The target was the hydrogenase maturation factor HypA from Eubacteriales: MHEMGIVLNMIETVEQIAAENHAEKIGSLVLQIGELSTAIPVYMKECFDMAKEQTILEDAELIIEIIPGNGVCQDCGKVYNIVKSNAKCPRCGSRIWECISGRELLIKEIGVYEA

The starting binder was a nanobody: DVQLVESGGGLVQAGGSLRVSCAASGRTSSINSMGWFRQAPGKEREFVAAIFSGSGSTYYADSVKGRFTISRDSAKNTVYLQMNSLKPEDTAVYYCAAITASRDPDKGGLALRFYWGQGTQVTVSS

The predicted pose of the binder on its target:
């Protein structure tokens, strides 16, 4: 699963950071996913819930923030949401656009519980 | 907050070397660690290397161990990634990351927040 590979890499990164900060347990992980990303949020959550077992993240909540998928129309210059518009410019009807946001897959924050 | 600016990317032949740098500005006193991630076309962003401000400890992805070295100039809030023995598969946009640490009473502990740079392109030709 594409999402499982992403999640396993993310957990490894988080565990290394937690070890350097002498964390006993991770309570939360905030992940930013763009709505134009190939990563599907519900699959990310399912993979995370499976992969976190027996790790420092075992009891962690995954919080997913969706970043809007915005593009700029290459014919008229209007900025609009690609997903809501089904990739059709609401001003001129063009389907030619350039992405300005929405392809993110990034860790934003880790919440650490101290003993 | 923290702003990160990468520089030093470019085109280099396989077997060659390149050094990229990342300068941090803004509220840099809370920076706990800085590091590098990379993203090749069609792939997800992956960890490359990190250096921690307090301990000075360094960490590397297995794919770059022995070839890449991360270092820090704390006086300039700048980290460097020295990349030796470069391979075509090292071709990617290299992103600087900084992690800040702060107390978070609502979570009973510590919040570690990530800041990301805009990236610098590294291209390794065969």
């Amino acid at each position: 699963m594409h999402e499982m590979g992403i999640v396993l890499n993310m957990i490894e990164t988080v565990e290394q950071i937690a070890a350097e900060n002498h964390a006993e347990k991770i309570g939360s992980l905030v992940l930013q996913i763009g709505e134009l990303s190939t990563a599907i949020p519900v699959y990310m959550k399912e993979c995370f819930d499976m992969a976190k077992e027996q790790t420092i993240l075992e009891d962690a909540e995954l919080i997913i923030e969706i970043i809007p998928g915005n593009g700029v129309c290459q014919d008229c210059g209007k900025v609009y949401n690609i997903v809501k518009s089904n990739a059709k410019c609401p001003r001129c009807g063009s389907r030619i656009w350039e992405c300005i946001s929405g392809r993110e897959l990034l860790i934003k924050e880790i919440g650490v519980y101290e003993a | 907050d923290v702003q990160l600016v990468e520089s030093g990317g470019g085109l280099v032949q396989a077997g060659g070397s390149l050094r990229v740098s990342c300068a941090a500005s803004g509220r840099t006193s809370s920076i706990n660690s800085m590091g590098w991630f990379r993203q090749a076309p069609g792939k997800e962003r992956e960890f490359v290397a990190a250096i921690f401000s307090g301990s000075g400890s360094t960490y590397y992805a297995d794919s770059v161990k022995g070839r890449f070295t991360i270092s820090r100039d704390s006086a300039k809030n700048t980290v460097y990634l020295q990349m030796n023995s470069l391979k075509p598969e090292d071709t990617a946009v290299y992103y600087c990351a900084a992690i800040t640490a702060s107390r978070d009473p609502d979570k009973g502990g510590l919040a570690l927040r990530f800041y990301w740079g805009q990236g610098t392109q590294v291209t390794v030709s065969s």

Residues are numbered sequentially along each chain, not by an antibody scheme. The site comprised a target helix, from Ile6 to Asn21, and a neighbouring strand, Leu106 to Val112, which ran into a loop at Tyr113 and Glu114. The binder's CDR3 paired with that strand through backbone hydrogen bonds, while CDR1, CDR2 and framework residues met the helix.

All structures were computed, and each effect came from comparing predicted interfaces, not from measurement.

## Variant 1: G109L

Judged against the starting sequence, the G109L variant's predicted hold on the target was firmer. In CDR3, Gly109 had only grazed target Val112, whereas leucine lay against Gly111, Val112 and Tyr113. The added nonpolar contact probably outweighed the loss of a salt bridge between binder Lys107 and target Glu109. This variant became the parent sequence.

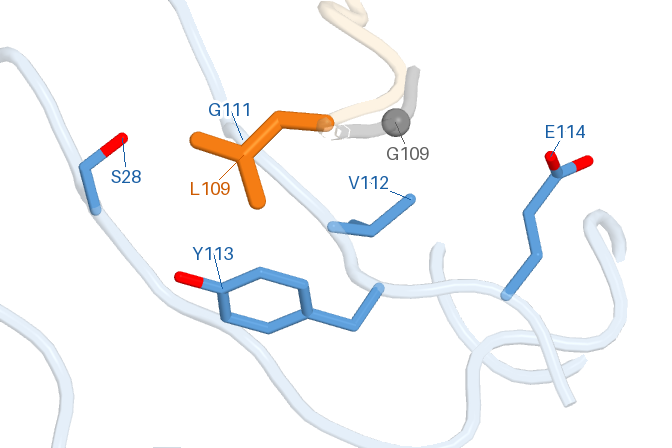
G109L, with the old residue in gray, the new side chain in orange, and target Ser28, Gly111, Val112, Tyr113 and Glu114 in blue. Dashes in these pictures mark polar contacts in a single prediction; some don't hold up in repeat predictions, and the text doesn't count them.

## Variant 2: G108W

Following G108W, predicted binding was reduced. Gly108 of CDR3 had skimmed target Tyr113, and the much larger tryptophan made only marginal contact with Val112 and Tyr113. The loop may have lost glycine's backbone freedom for little return. The edit was dropped.

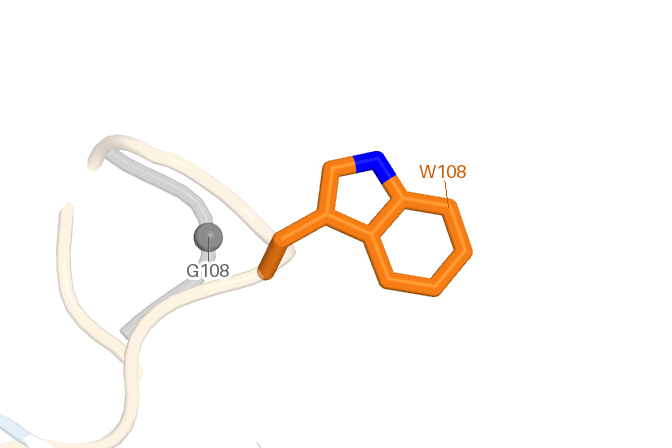
G108W, with no target residue near enough to be drawn.

## Variant 3: N32D

In this binder, N32D did not appreciably alter modelled binding. Asparagine and aspartate at this CDR1 position both hydrogen-bonded to target Asn21, so the added charge seemed to matter little. The parent sequence kept Asn32.

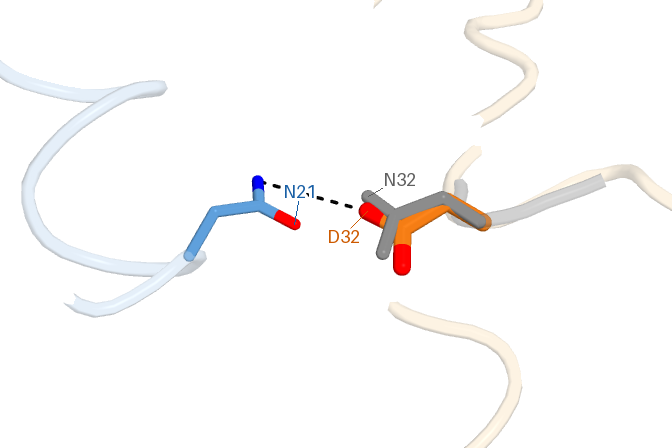
N32D beside target Asn21.

## Variant 4: G108I

The model indicated that G108I weakened the interface. Isoleucine rested against target Tyr113, which glycine had scarcely reached, so lost contact was not the explanation. A branched side chain may have restricted the shape of CDR3. Gly108 stayed.

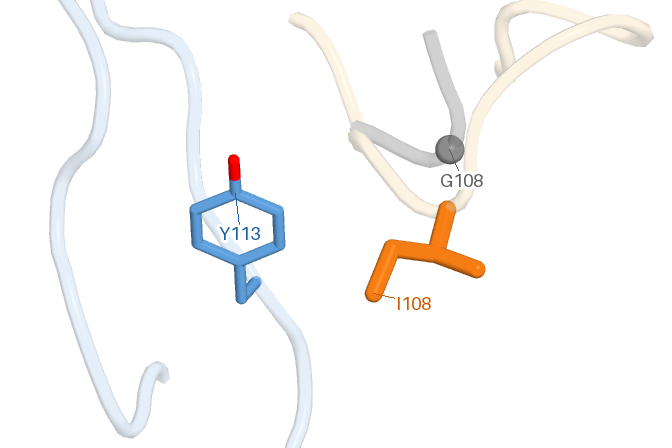
G108I beside target Tyr113.

## Variant 5: Y59N

For Y59N, computed binding was essentially unchanged relative to the parent sequence. Tyr59 of CDR2 had leaned on target Glu20 and hydrogen-bonded to it, while the shorter asparagine bonded to target Gln16 instead. The new polar contact apparently compensated, but the edit was not carried forward.

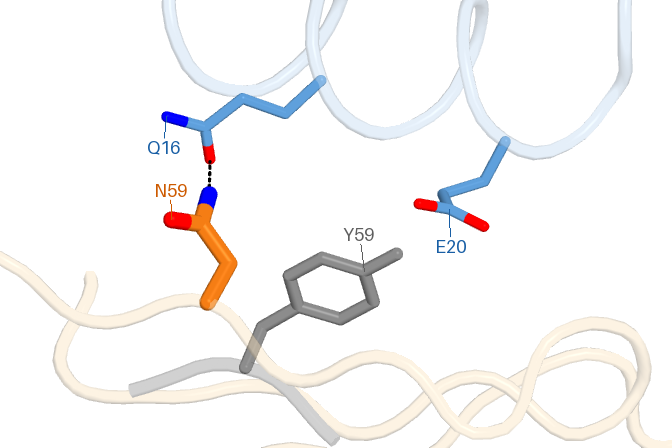
Y59N with target Gln16 and Glu20.

## Variant 6: R113G

Against the parent sequence, the R113G variant lost heavily on predicted affinity. In the parent, Arg113 of CDR3 formed a salt bridge with target Glu109. With glycine, the binder could not be placed reliably, so no new contacts could be read. Both the lost charge and a floppier backbone in the paired strand could have contributed. The edit was discarded.

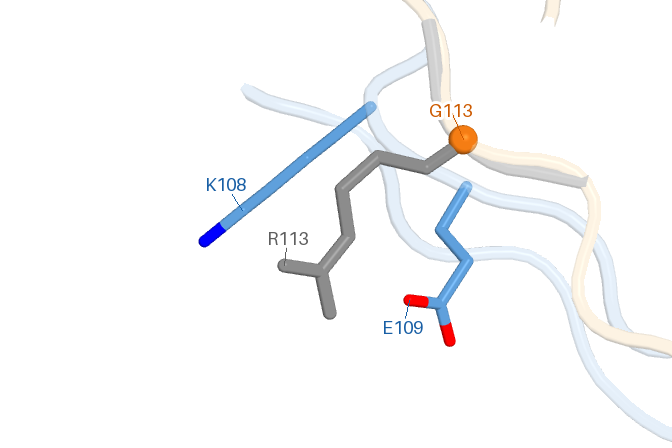
R113G with target Lys108 and Glu109.

## Variant 7: R113Y

Compared with the parent sequence, the R113Y variant's modelled grip was looser. Tyrosine still lay against target Glu109, but its neutral ring could not reproduce arginine's salt bridge. This suggested that contact alone was no substitute for charge, and the binder kept Arg113.

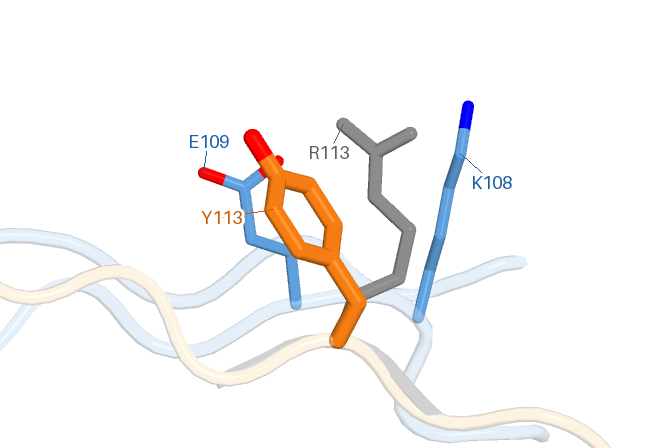
R113Y with target Lys108 and Glu109.

## Variant 8: L110H

After L110H, computed binding to the target fell. Leu110 of CDR3 had nestled against target Val112 and Glu114. Histidine preserved the backbone hydrogen bond to Val112 but lost the side-chain packing, perhaps because a polar ring was a poor partner for valine. Leucine was retained.

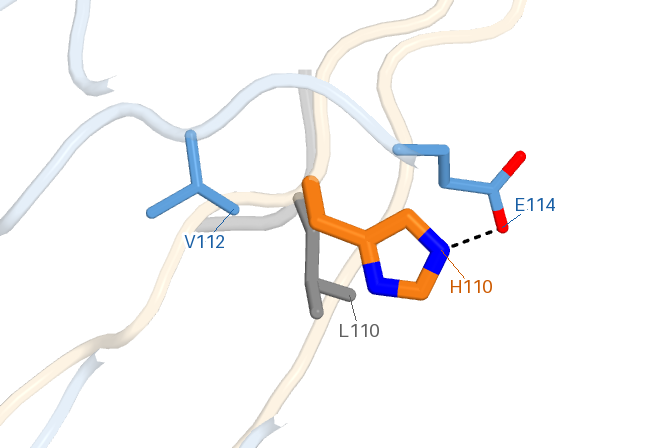
L110H with target Val112 and Glu114.

## Variant 9: R113W

In this binder, R113W sharply reduced predicted binding. Tryptophan could not form arginine's salt bridge to target Glu109, and no trustworthy arrangement of the complex emerged. Since small and large neutral replacements had all done worse, the missing charge was a plausible common cause. The parent sequence stood.

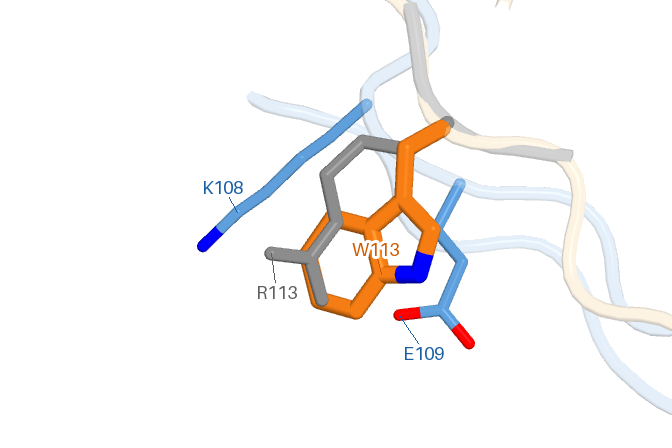
R113W with target Lys108 and Glu109.

## Variant 10: L110F

According to the model, L110F greatly weakened the interface. Phenylalanine kept both the backbone hydrogen bond and the packing with target Val112, but lost leucine's contact with target Glu114. That difference hardly explained so large a drop. Taken with histidine, it suggested that flat, rigid rings fitted here less well than leucine, which stayed.

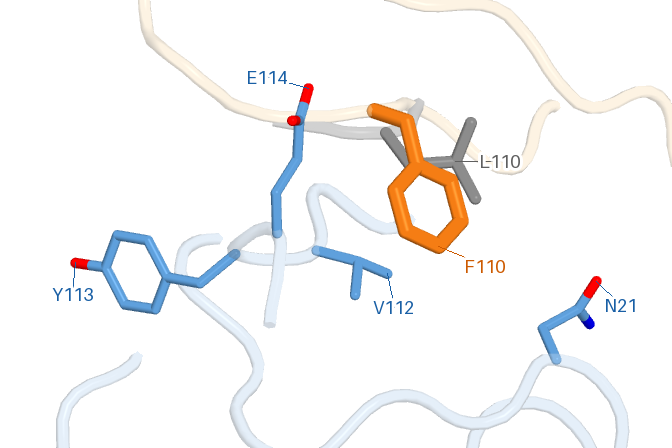
L110F with target Asn21, Val112, Tyr113 and Glu114.

## Variant 11: A111H

With A111H, the binding prediction was about level with the parent sequence. Ala111 of CDR3 had sat against target Glu109, and histidine kept that contact while adding a hydrogen bond. The bond may only have repaid the cost of taking polar groups out of water. The edit was not kept.

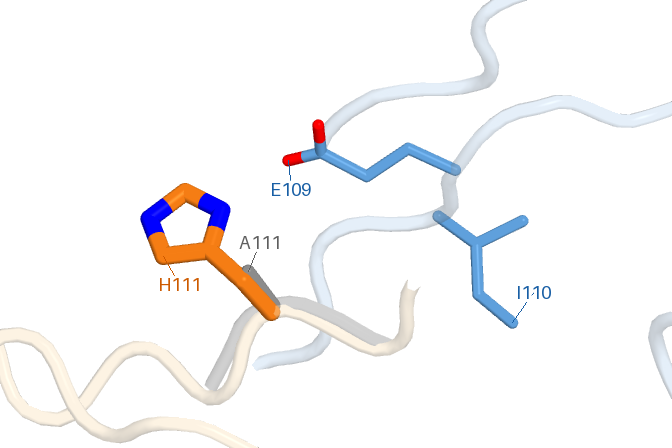
A111H with target Glu109 and Ile110.

## Variant 12: F52Y

Against the parent sequence, the F52Y variant won on predicted affinity. Phe52 of CDR2 had rested on Glu20 of the target helix. Tyrosine preserved the ring contact and added a hydrogen bond to the same glutamate, probably helping because the ring already held the hydroxyl in position. F52Y joined G109L in the parent sequence.

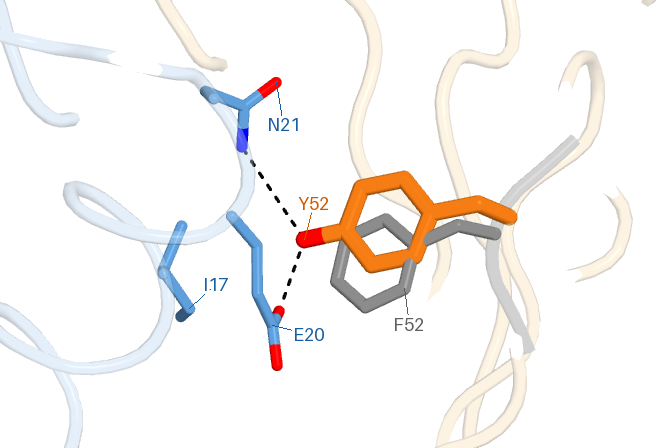
F52Y with target Ile17, Glu20 and Asn21.

## Variant 13: G108W

Judged against the new parent sequence, the G108W variant's predicted hold was far looser. This time tryptophan spread over target Gly27, Ser28, Gly111 and Tyr113, where glycine had only brushed Tyr113. The broader contact did not account for the result, which again pointed to a loop that needed glycine. The edit was dropped.

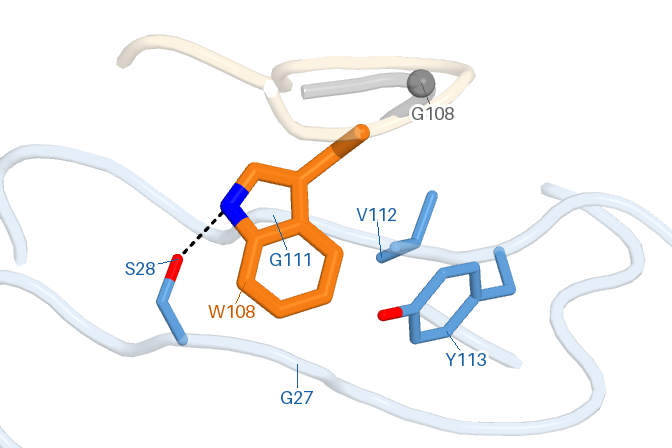
G108W with target Gly27, Ser28, Gly111, Val112 and Tyr113.

## Variant 14: N32M

Following N32M, modelled binding was enhanced. Methionine gave up the CDR1 hydrogen bond to target Asn21 and made only faint contact with that residue. Elsewhere, binder Glu44 gained packing with target Asn9, and binder Arg113 with target Lys108. Binder Arg45 and Leu112 lost theirs with target Leu106 and Asn21, respectively. The local contacts did not explain the gain, though the binder may have settled a little differently. N32M entered the parent sequence.

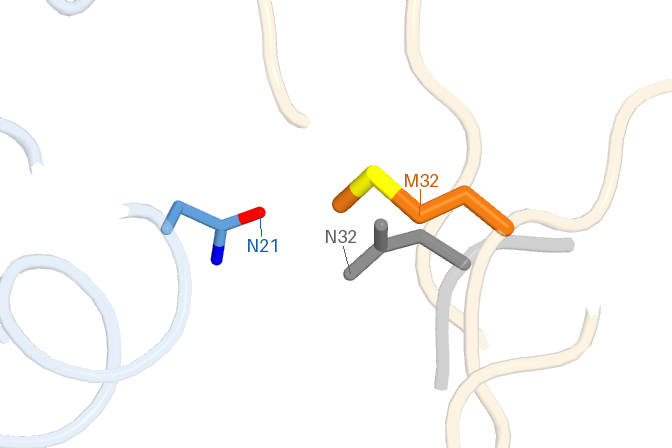
N32M beside target Asn21.

## Variant 15: L109G

In this binder, the reversion L109G strongly reduced expected binding. Leucine's packing against target Gly111, Val112 and Tyr113 gave way to glancing contact with Val112 and Glu114. Binder Leu110 also lost its packing with target Val112 and Glu114, although binder Leu112 gained contact with that valine. Leu109 thus appeared to steady its neighbour as well as cover the strand, and it was retained.

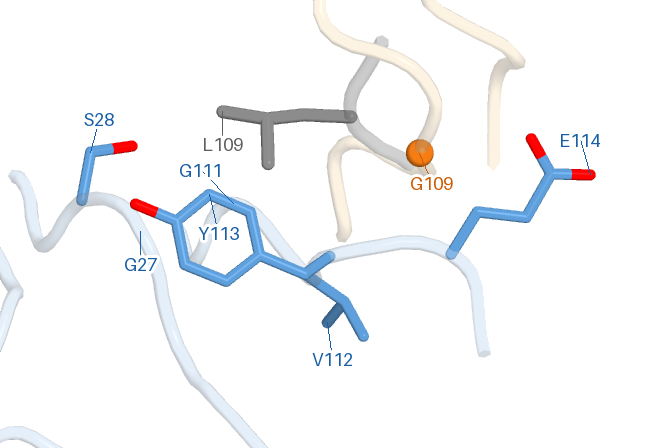
L109G with target Gly27, Ser28 and Gly111 through Glu114.

## Variant 16: Y52F

The model indicated that the reversion Y52F weakened the interface severely. In the parent sequence, binder Tyr52 now touched and hydrogen-bonded to both target Glu20 and Asn21, whereas phenylalanine kept only the packing with Glu20. Other contacts shifted too: binder Met32 settled against target Asn21, and binder Glu44 and Arg45 lost their contacts with target Asn9. The hydroxyl probably helped position the binder along the helix. Tyr52 stayed.

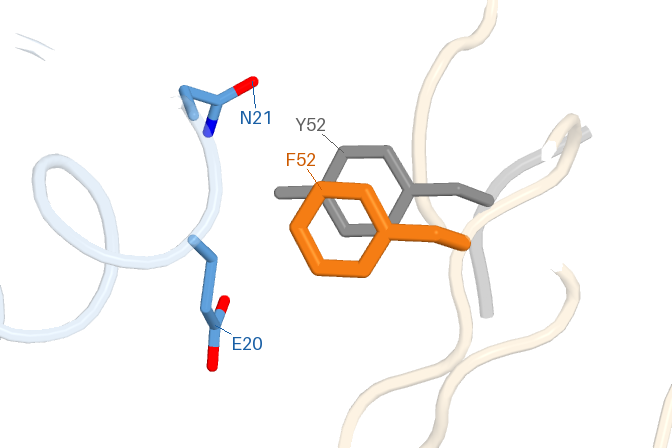
Y52F with target Glu20 and Asn21.

## Final design

The best design carried G109L+F52Y+N32M. Its predicted binding was far better than that of the starting sequence, and its interface was modelled with confidence.

Its sequence was: DVQLVESGGGLVQAGGSLRVSCAASGRTSSIMSMGWFRQAPGKEREFVAAIYSGSGSTYYADSVKGRFTISRDSAKNTVYLQMNSLKPEDTAVYYCAAITASRDPDKGLLALRFYWGQGTQVTVSS

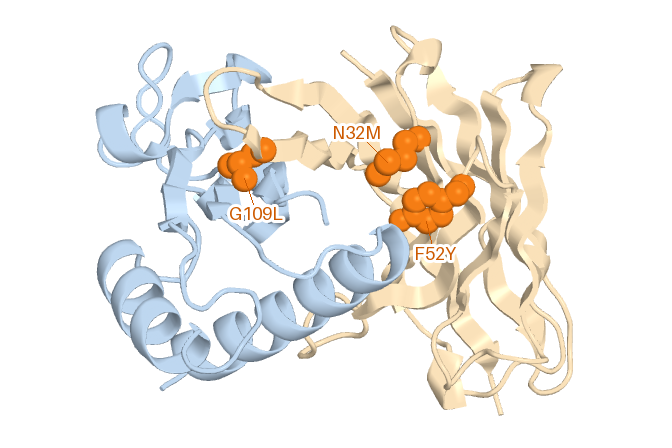
The whole final complex, with the target in pale blue, the binder in pale orange, and the side chains from G109L+F52Y+N32M as orange spheres.

## What the target wants from a binder

The predictions favored a CDR3 paired with the target strand, with binder Leu110, Leu112 and Phe114 making backbone hydrogen bonds to target Val112, Ile110 and Lys108, respectively. Binder Phe37, Ile99, Phe114 and Trp116 covered target Thr13, Ile17 and the strand, although these positions were never varied.

Among the binder positions tested, the predictions favored leucine at 109 and 110, against the end of the strand, and tyrosine at 52, offering a ring and a hydroxyl to target Glu20 and Asn21. Methionine was preferred at 32, for unclear reasons. Arginine was best at 113, possibly for its charge, although in the final complex it lay against the like-charged target Lys108 without the earlier salt bridge. Binder positions 59 and 111 each tolerated the polar replacement tried.

The edits to avoid in the binder, by these predictions, were bulky side chains in place of Gly108, rings at 110, glycine or aromatics at 113, and removal of the Leu109 side chain or the Tyr52 hydroxyl. Extra packing or an extra hydrogen bond did not by itself ensure better predicted binding.